Biochemist: The target is YcfL, a Vibrionaceae outer membrane lipoprotein. The site mixes tyrosines and arginines on its strands with acidic and greasy residues in its loops. How does a helical minibinder cover the nonpolar patches while satisfying both kinds of charge?

Target sequence: MKYLSILLFAFALTACSTTTSGISIESSNQNVVIGNSSLANRLSIERATVGHNNGLMKAGVPVTSKINSDLELQYRFYWYDGQGLEISGSDSPWRQFILHGKDTMTLQAMARSLEAKQYRIYIREANY

Starting binder: SREEKIRRLREHLSRKFRKQLEDNPELRHDFDEKMDEVEAEYLEGGSVEIVDMLMSNFLRRYRAKLGPEASIGSREAILAAAAIIRRFLQ

Computed backbone of the complex, before any changes:
Amino acid sequence: MKYLSILLFAFALTACSTTTSGISIESSNQNVVIGNSSLANRLSIERATVGHNNGLMKAGVPVTSKINSDLELQYRFYWYDGQGLEISGSDSPWRQFILHGKDTMTLQAMARSLEAKQYRIYIREANY
Amino acid sequence: SREEKIRRLREHLSRKFRKQLEDNPELRHDFDEKMDEVEAEYLEGGSVEIVDMLMSNFLRRYRAKLGPEASIGSREAILAAAAIIRRFLQ
Repeated sequence: MKYLSILLFAFALTACSTTTSGISIESSNQNVVIGNSSLANRLSIERATVGHNNGLMKAGVPVTSKINSDLELQYRFYWYDGQGLEISGSDSPWRQFILHGKDTMTLQAMARSLEAKQYRIYIREANY
Repeated sequence: SREEKIRRLREHLSRKFRKQLEDNPELRHDFDEKMDEVEAEYLEGGSVEIVDMLMSNFLRRYRAKLGPEASIGSREAILAAAAIIRRFLQ
């Protein structure tokens, strides 16, 4: 059984890797979910970073546009405790920004709870 | 169509968890909210990956109420739901 090719998000949140009829997302992209494959092809996502301020986790995700035109994007952070459970009330608001062609922007957020030990970011095009 | 696929998925999950949802009004509310979010993302062209993530978040939070054993039931319930999601949305 090849665990690495199984694309089951449940496993990605608990086991961090596996395969066949489900796949764990490989290491550098575990923090980022893109709204669809067309958008994913137009973006380059650098390694997500983790910092802390007064014990609160600080997330940083550098995003680069691969195309020449502007992308109007939205993102939302999701926060998880040390056991991989989503933290109640962690619904960050949708935030919107314009990513100019070939530009890079670092998407940032601060956890609202000291229990936050992991995060994911979901990025999508605005208005769909 | 994406609308028909997501409607069928929602109906199936509602039946699968019917007992738990009937017994727990707060869980029913949170399930409906999560399914509304899932539908919105999928109908806007979201991938199966985002649907899997959103459902996994819900299932993990409520594993004790959705399965007979917290440790065993939550893993099995998550795996079964993920397989169902892929069958309906592929």

Structural biologist: It starts with helix 2 offering glutamates to the target's R76 and R124, and helix 3 lying across the target's V33, Y78, Y80 and Y122. All structures and binding outcomes here are computed, not measured.

Biochemist: Does the binder edit E44R, in helix 2, favour or disfavour binding?

Structural biologist: It is predicted to favour binding. The glutamate only grazes the target's R124. In a shifted pose, the arginine packs against target R124 and Y128 and hydrogen bonds to the backbone of E125 and A126, while binder M53 gains target V33. Those gains apparently outweigh the like charge of R124. This design becomes the parent sequence.

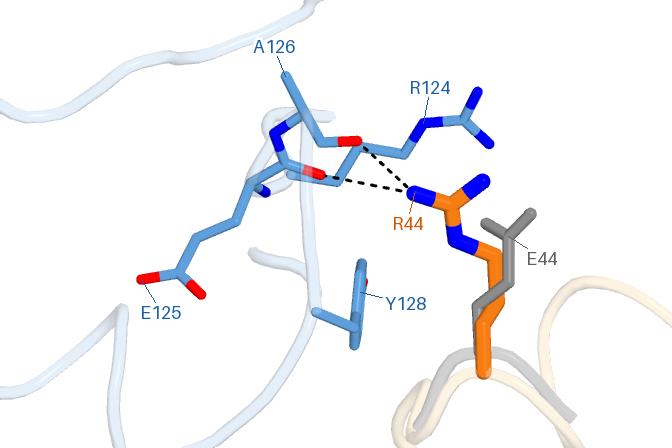
E44R beside target R124, E125, A126 and Y128, with the old side chain gray, the new one orange and target residues blue. These views use one predicted model apiece and draw its polar contacts as dashes; a bond that most other predictions lack is treated as absent in the text.

Biochemist: With L54P in helix 3, would the binder hold on more firmly?

Structural biologist: No, far less firmly, by prediction. The leucine rests on target Y78, and with proline no reliable pose emerges. Proline lacks the amide hydrogen a helix needs, so it probably distorts the helix as well as removing that packing.

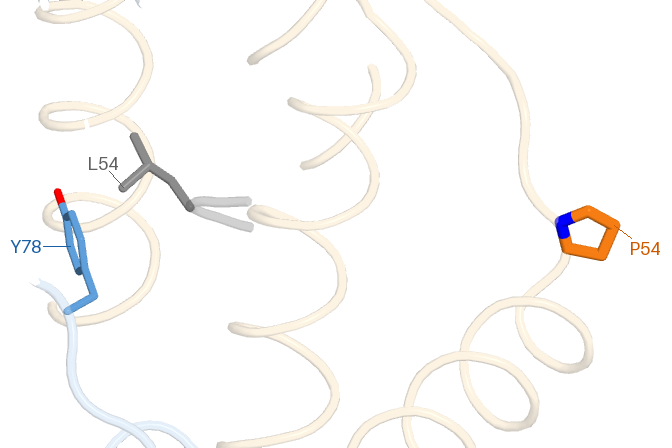
L54P overlaid on the parent pose, near target Y78.

Biochemist: Does N57E, also in helix 3, reduce binding?

Structural biologist: Yes, the predicted loss is large. The asparagine hydrogen bonds to target Y80 and packs against Y80 and E86. The glutamate design cannot be placed with confidence, perhaps because it brings a longer, negative side chain up to E86.

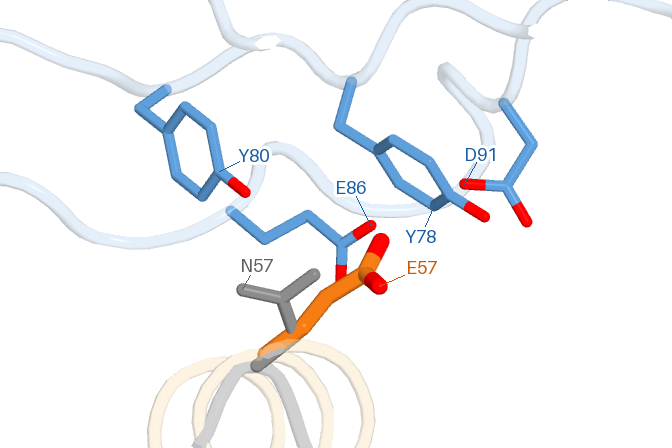
N57E overlaid on the parent pose, among target Y78, Y80, E86 and D91.

Biochemist: What's the verdict on N57Q?

Structural biologist: Unfavourable: weaker predicted binding, though less drastically so. Glutamine keeps the neutral amide, yet its pose is also uncertain. One extra methylene may spoil the fit against target Y80, so length seems to matter as well as charge.

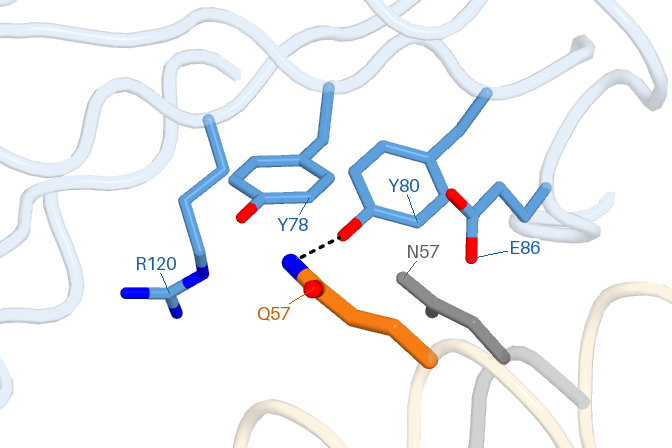
N57Q with target Y78, Y80, E86 and R120.

Biochemist: Comment on G46L, in the loop between helices 2 and 3.

Structural biologist: It strongly disfavours binding in the prediction. The glycine just brushes target G35, and leucine leaves no dependable pose. Neighbouring binder S47 makes a backbone hydrogen bond with G35, which may rely on glycine's small size or conformational freedom.

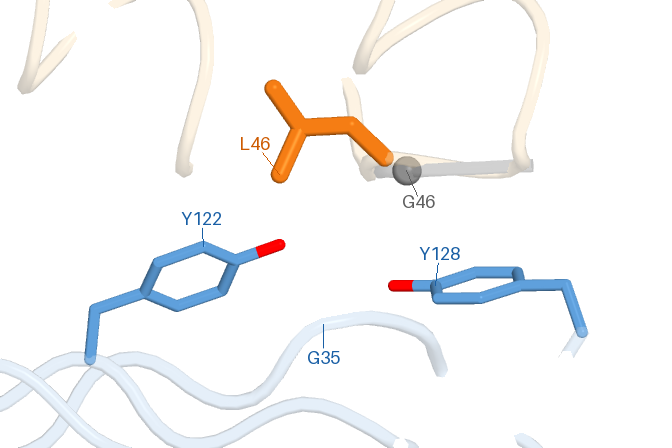
G46L overlaid on the parent pose, near target G35, Y122 and Y128.

Biochemist: Would M53R, in helix 3, give a firmer hold?

Structural biologist: No, a much looser one is expected. Methionine nestles against target V33, Y78 and R120, whereas the arginine design finds no convincing placement. Partly burying a charge there, next to another arginine, is probably costly.

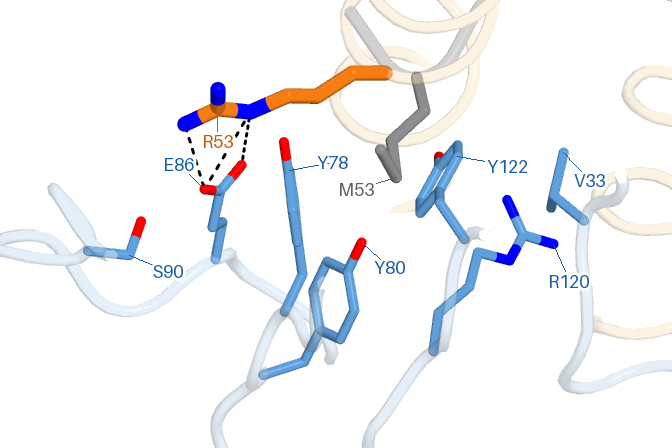
M53R with target V33, Y78, R120 and Y122.

Biochemist: Does A64R, further along helix 3, reduce binding?

Structural biologist: No, it increases predicted binding. Alanine makes no lasting contact, but arginine reaches target D81 and E115 with salt bridges and packs on L85 and I87. A long nonpolar stem with a positive tip suits that mixed patch. The pose shifts, adding packing of binder R61 on target E86 and binder R63 on target L85. The parent sequence now carries E44R and A64R.

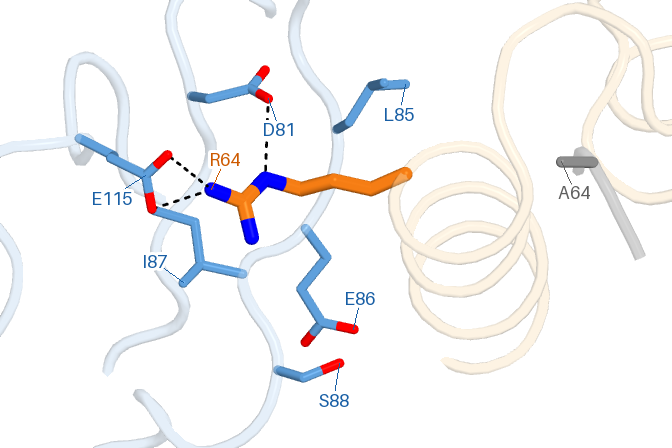
A64R near target D81, L85, I87 and E115, with the old binder overlaid on the new pose.

Biochemist: How do you judge D52N, in helix 3?

Structural biologist: Unfavourable, with weaker computed binding. The aspartate's glancing contact with target I23 disappears, and binder R64 stops packing on target I87. These small changes do not really explain the result.

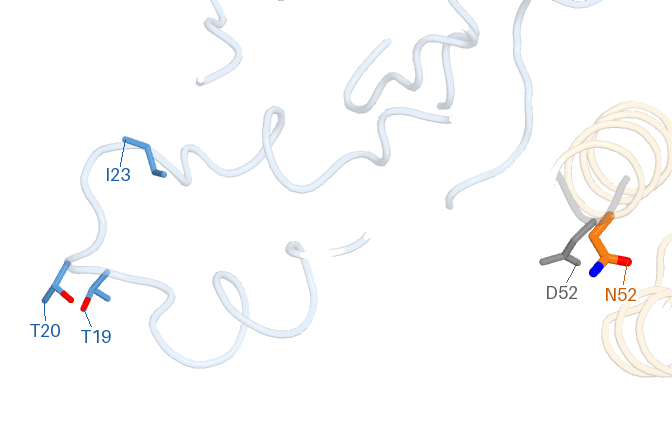
D52N near target T19, T20 and I23.

Biochemist: Does D52P help or hinder binding?

Structural biologist: It is predicted to hinder it greatly. Proline also loses target I23, and the pose moves. Binder K34, E37 and S47 gain contacts with target E86, Y78 and G35 respectively, but binder I50 comes off target V33, and R64 off I87. Helix distortion may add to whatever losing the aspartate costs.

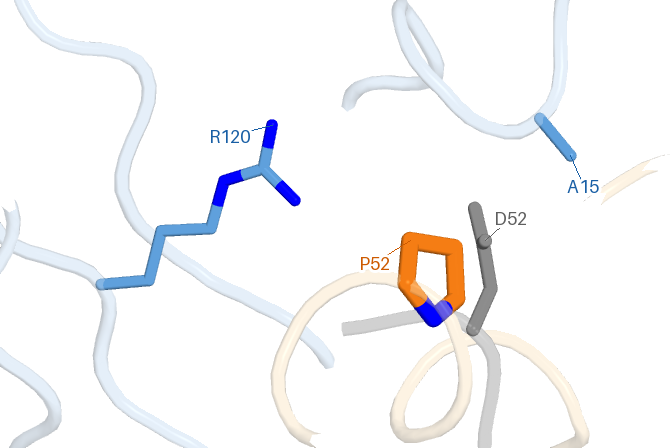
D52P with target A15 and R120, the old binder overlaid on the new pose.

Biochemist: With E49A, D52N and S56T together in helix 3, would the grip be firmer?

Structural biologist: No, far weaker in the model. Position 49 loses target V33, positions 52 and 56 lose target I23, and in the altered pose binder R63 leaves target L85. D52N is unfavourable alone, but the other two edits' shares cannot be separated.

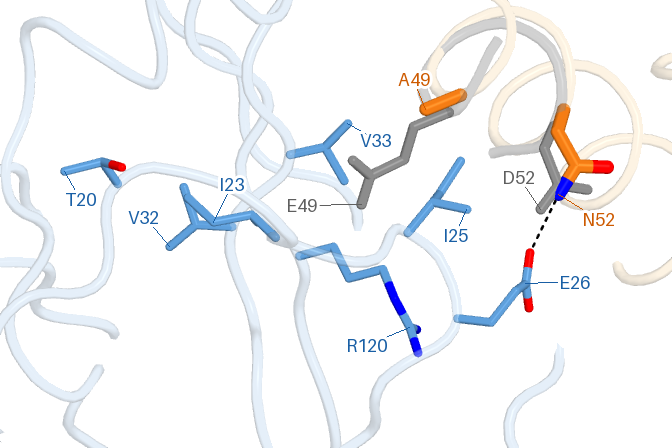
E49A and D52N near target I23, V32, V33 and R120.

Biochemist: Does E41Y, in helix 2, reduce binding?

Structural biologist: Yes, sharply, according to the prediction. The glutamate packs on and hydrogen bonds to target Y122, and forms a salt bridge with R124. With tyrosine there is no trustworthy pose. A bulky neutral ring cannot replace that charge pair, and it may crowd the site.

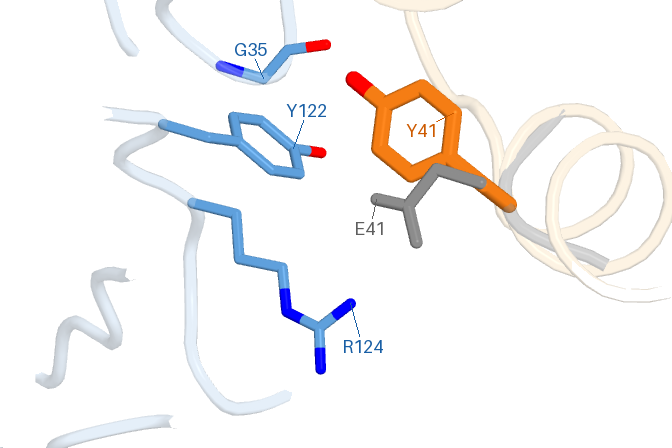
E41Y overlaid on the parent pose, near target G35, Y122 and R124.

Biochemist: What's the verdict on R44V, S56G and R63E combined?

Structural biologist: Unfavourable: much weaker predicted binding. V44 packs on target Y128 in place of R124, G56 loses target I23, and E63 loses target L85. The pose shifts, and binder M53 and R61 lose their packing on target V33 and E86, while R64 loses its bridge to D81. No one edit can be blamed.

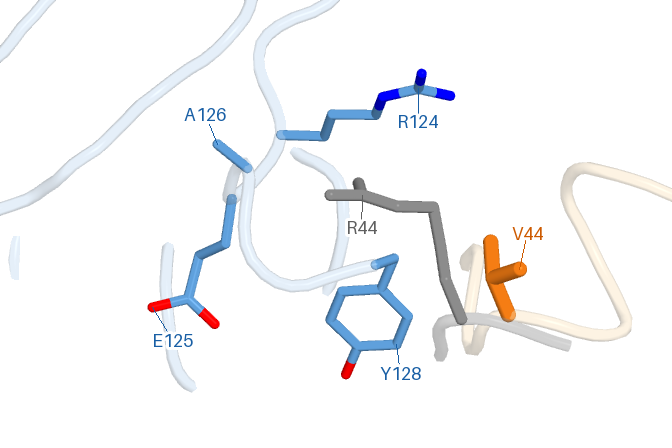
R44V with target R124, E125, A126 and Y128.

Biochemist: Comment on I50A, M53I and N57D, all in helix 3.

Structural biologist: Together they heavily disfavour modelled binding. A50 keeps target Y122 but loses V33, and I53 keeps target V33 and R120 but loses Y78. D57 retains the hydrogen bond to target Y80 and trades E86 packing for a salt bridge to R120. As the pose changes, binder R60 nears that same positive R120, while R61 and R63 lose target E86 and L85. The new bridge apparently cannot offset all this.

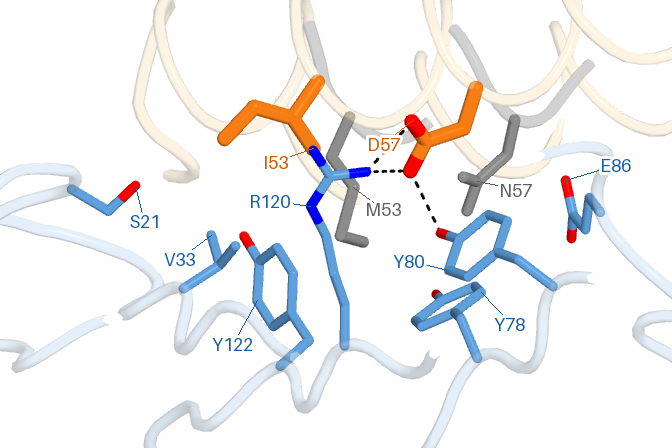
M53I and N57D among target V33, Y78, Y80, E86 and R120.

Biochemist: Would D52L make the binder hold more firmly?

Structural biologist: No, it is expected to hold far less firmly. Leucine makes no stable contact, even with target I23. The binder shifts, and its E49, R60 and R61 lose packing on target V33, L85 and E86 respectively. Every replacement here removes a negative charge, so the aspartate may support the binder's structure or orientation indirectly.

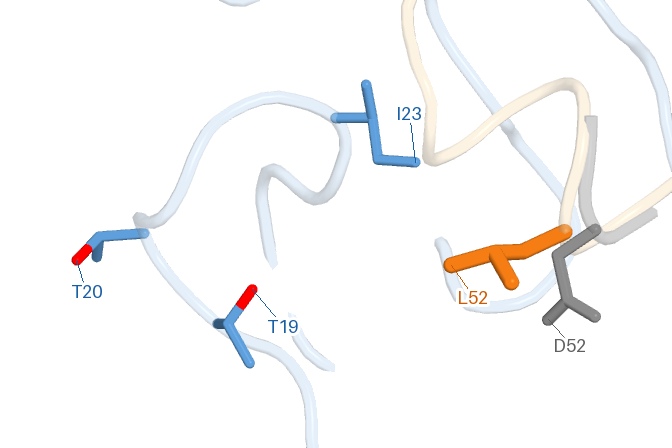
D52L near target T19, T20 and I23.

Biochemist: Does M53E reduce binding?

Structural biologist: Yes, by a wide predicted margin. Methionine's packing on target V33, Y78 and R120 gives way to an unresolved pose, although glutamate could in principle pair with R120. With both charges faring badly, this spot seems to prefer a nonpolar side chain.

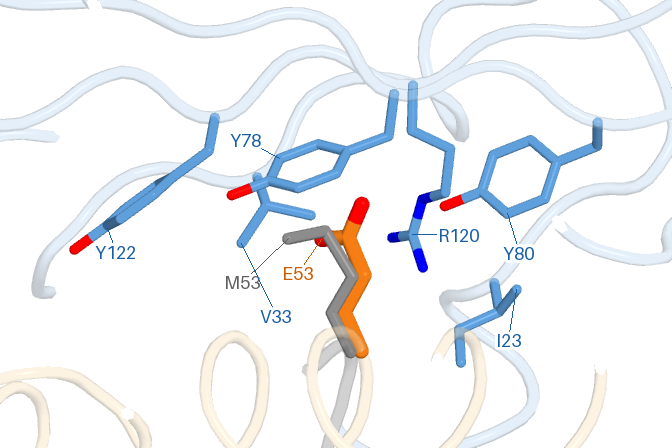
M53E overlaid on the parent pose, among target V33, Y78, R120 and Y122.

Biochemist: And the verdict on R44M and R61N, with A82Q in helix 4?

Structural biologist: Unfavourable, with a large computed drop. M44 only skims target R124. N61 exchanges salt bridges with target E86 and D91 for a hydrogen bond to the E86 backbone, and position 82 has no steady contact either way. The pose moves, taking binder M53 off target V33, and R60 and R63 off L85. Losing the arginines is a plausible cause, but neither edit is isolated.

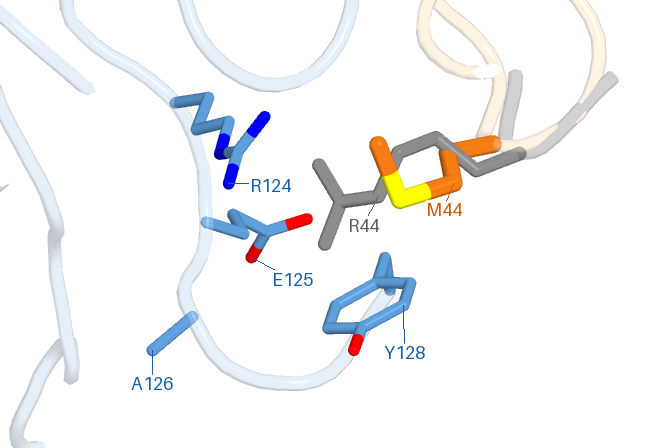
R44M with target R124, E125, A126 and Y128.

Biochemist: Do V38A in helix 2, with R60Q and Y62Q in helix 3, favour or disfavour binding?

Structural biologist: They favour it in the prediction. Like the arginine, Q60 packs on target L85, but it adds packing on Y80 and a hydrogen bond to the E86 backbone. Positions 38 and 62 make no steady target contact before or after, and binder E49 loses target V33. R60Q offers the visible explanation, but the credit belongs to the set. All three enter the parent sequence.

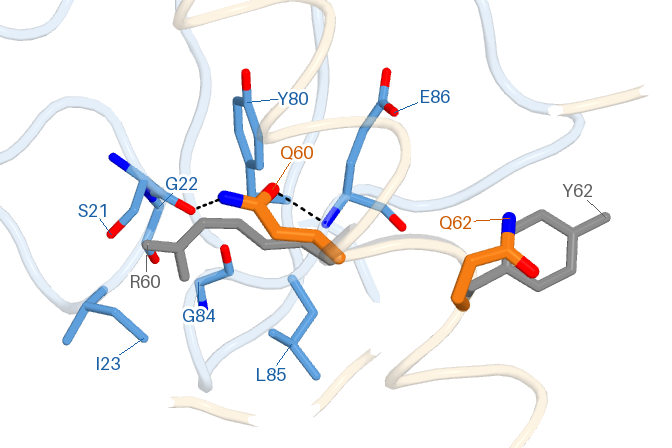
R60Q and Y62Q, with target I23, Y80, L85 and E86.

Biochemist: With L21I in helix 1, would the hold be firmer?

Structural biologist: Yes, firmer by prediction. Neither side chain has a steady target contact. Elsewhere, binder K34 gains salt bridges with target E86 and D91, and binder E37 hydrogen bonds to target Y78. Binder Q60 loses its bond to the E86 backbone, and R61 its bridge to D91. The effect looks indirect, perhaps through the binder's internal packing. The edit is kept.

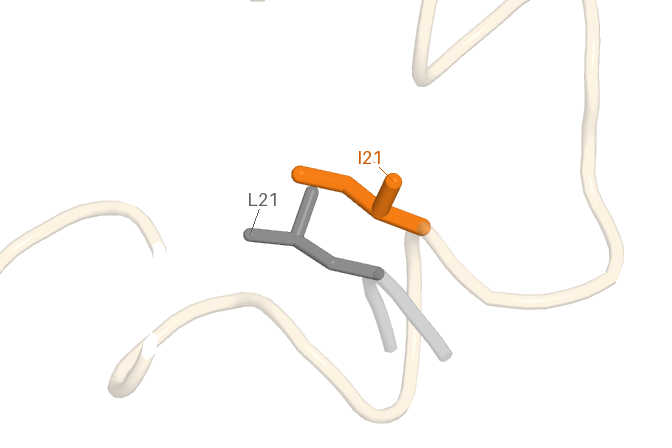
L21I, with no target residue close enough to be drawn.

Biochemist: Which design comes out best overall?

Structural biologist: That one, carrying L21I, V38A, E44R, R60Q, Y62Q and A64R. Its predicted binding is far better than the starting binder's, and its interface is modelled with confidence.

Final binder: SREEKIRRLREHLSRKFRKQIEDNPELRHDFDEKMDEAEAEYLRGGSVEIVDMLMSNFLQRQRRKLGPEASIGSREAILAAAAIIRRFLQ

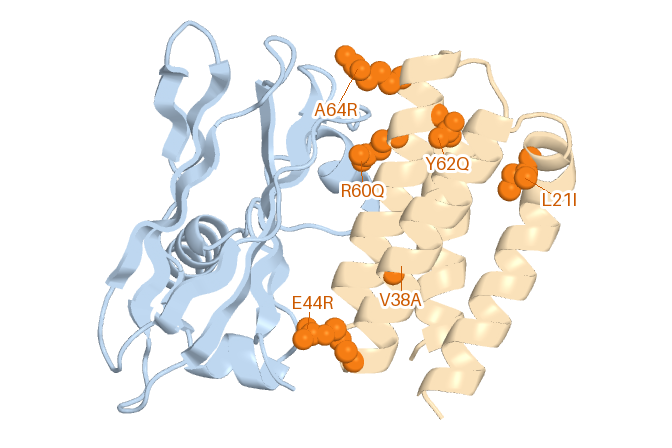
The final complex, with the target pale blue, the binder pale orange and side chains that differ from the start as orange spheres.

Biochemist: So what does this target want from a binder?

Structural biologist: The predictions favour a nonpolar centre, with binder I50, M53 and L54 covering target V33, Y78 and Y122, and the short amide of N57 meeting target Y80. Around it they favour matched charges: binder E37 and E41 against target R76 and R124, and binder K34, R61 and R64 against the acidic patch of E86, D91, D81 and E115. Long side chains serve the edges, with binder R44 reaching the target's Y128 and E125 backbone, and binder Q60, R63 and R64 resting on target L85.

They also favour keeping the binder's G46 beside the backbone bond from S47 to target G35, and keeping D52 despite its faint contact. They argue against proline in helix 3, either charge at 53, a longer side chain at 57 and tyrosine in place of the acid at 41.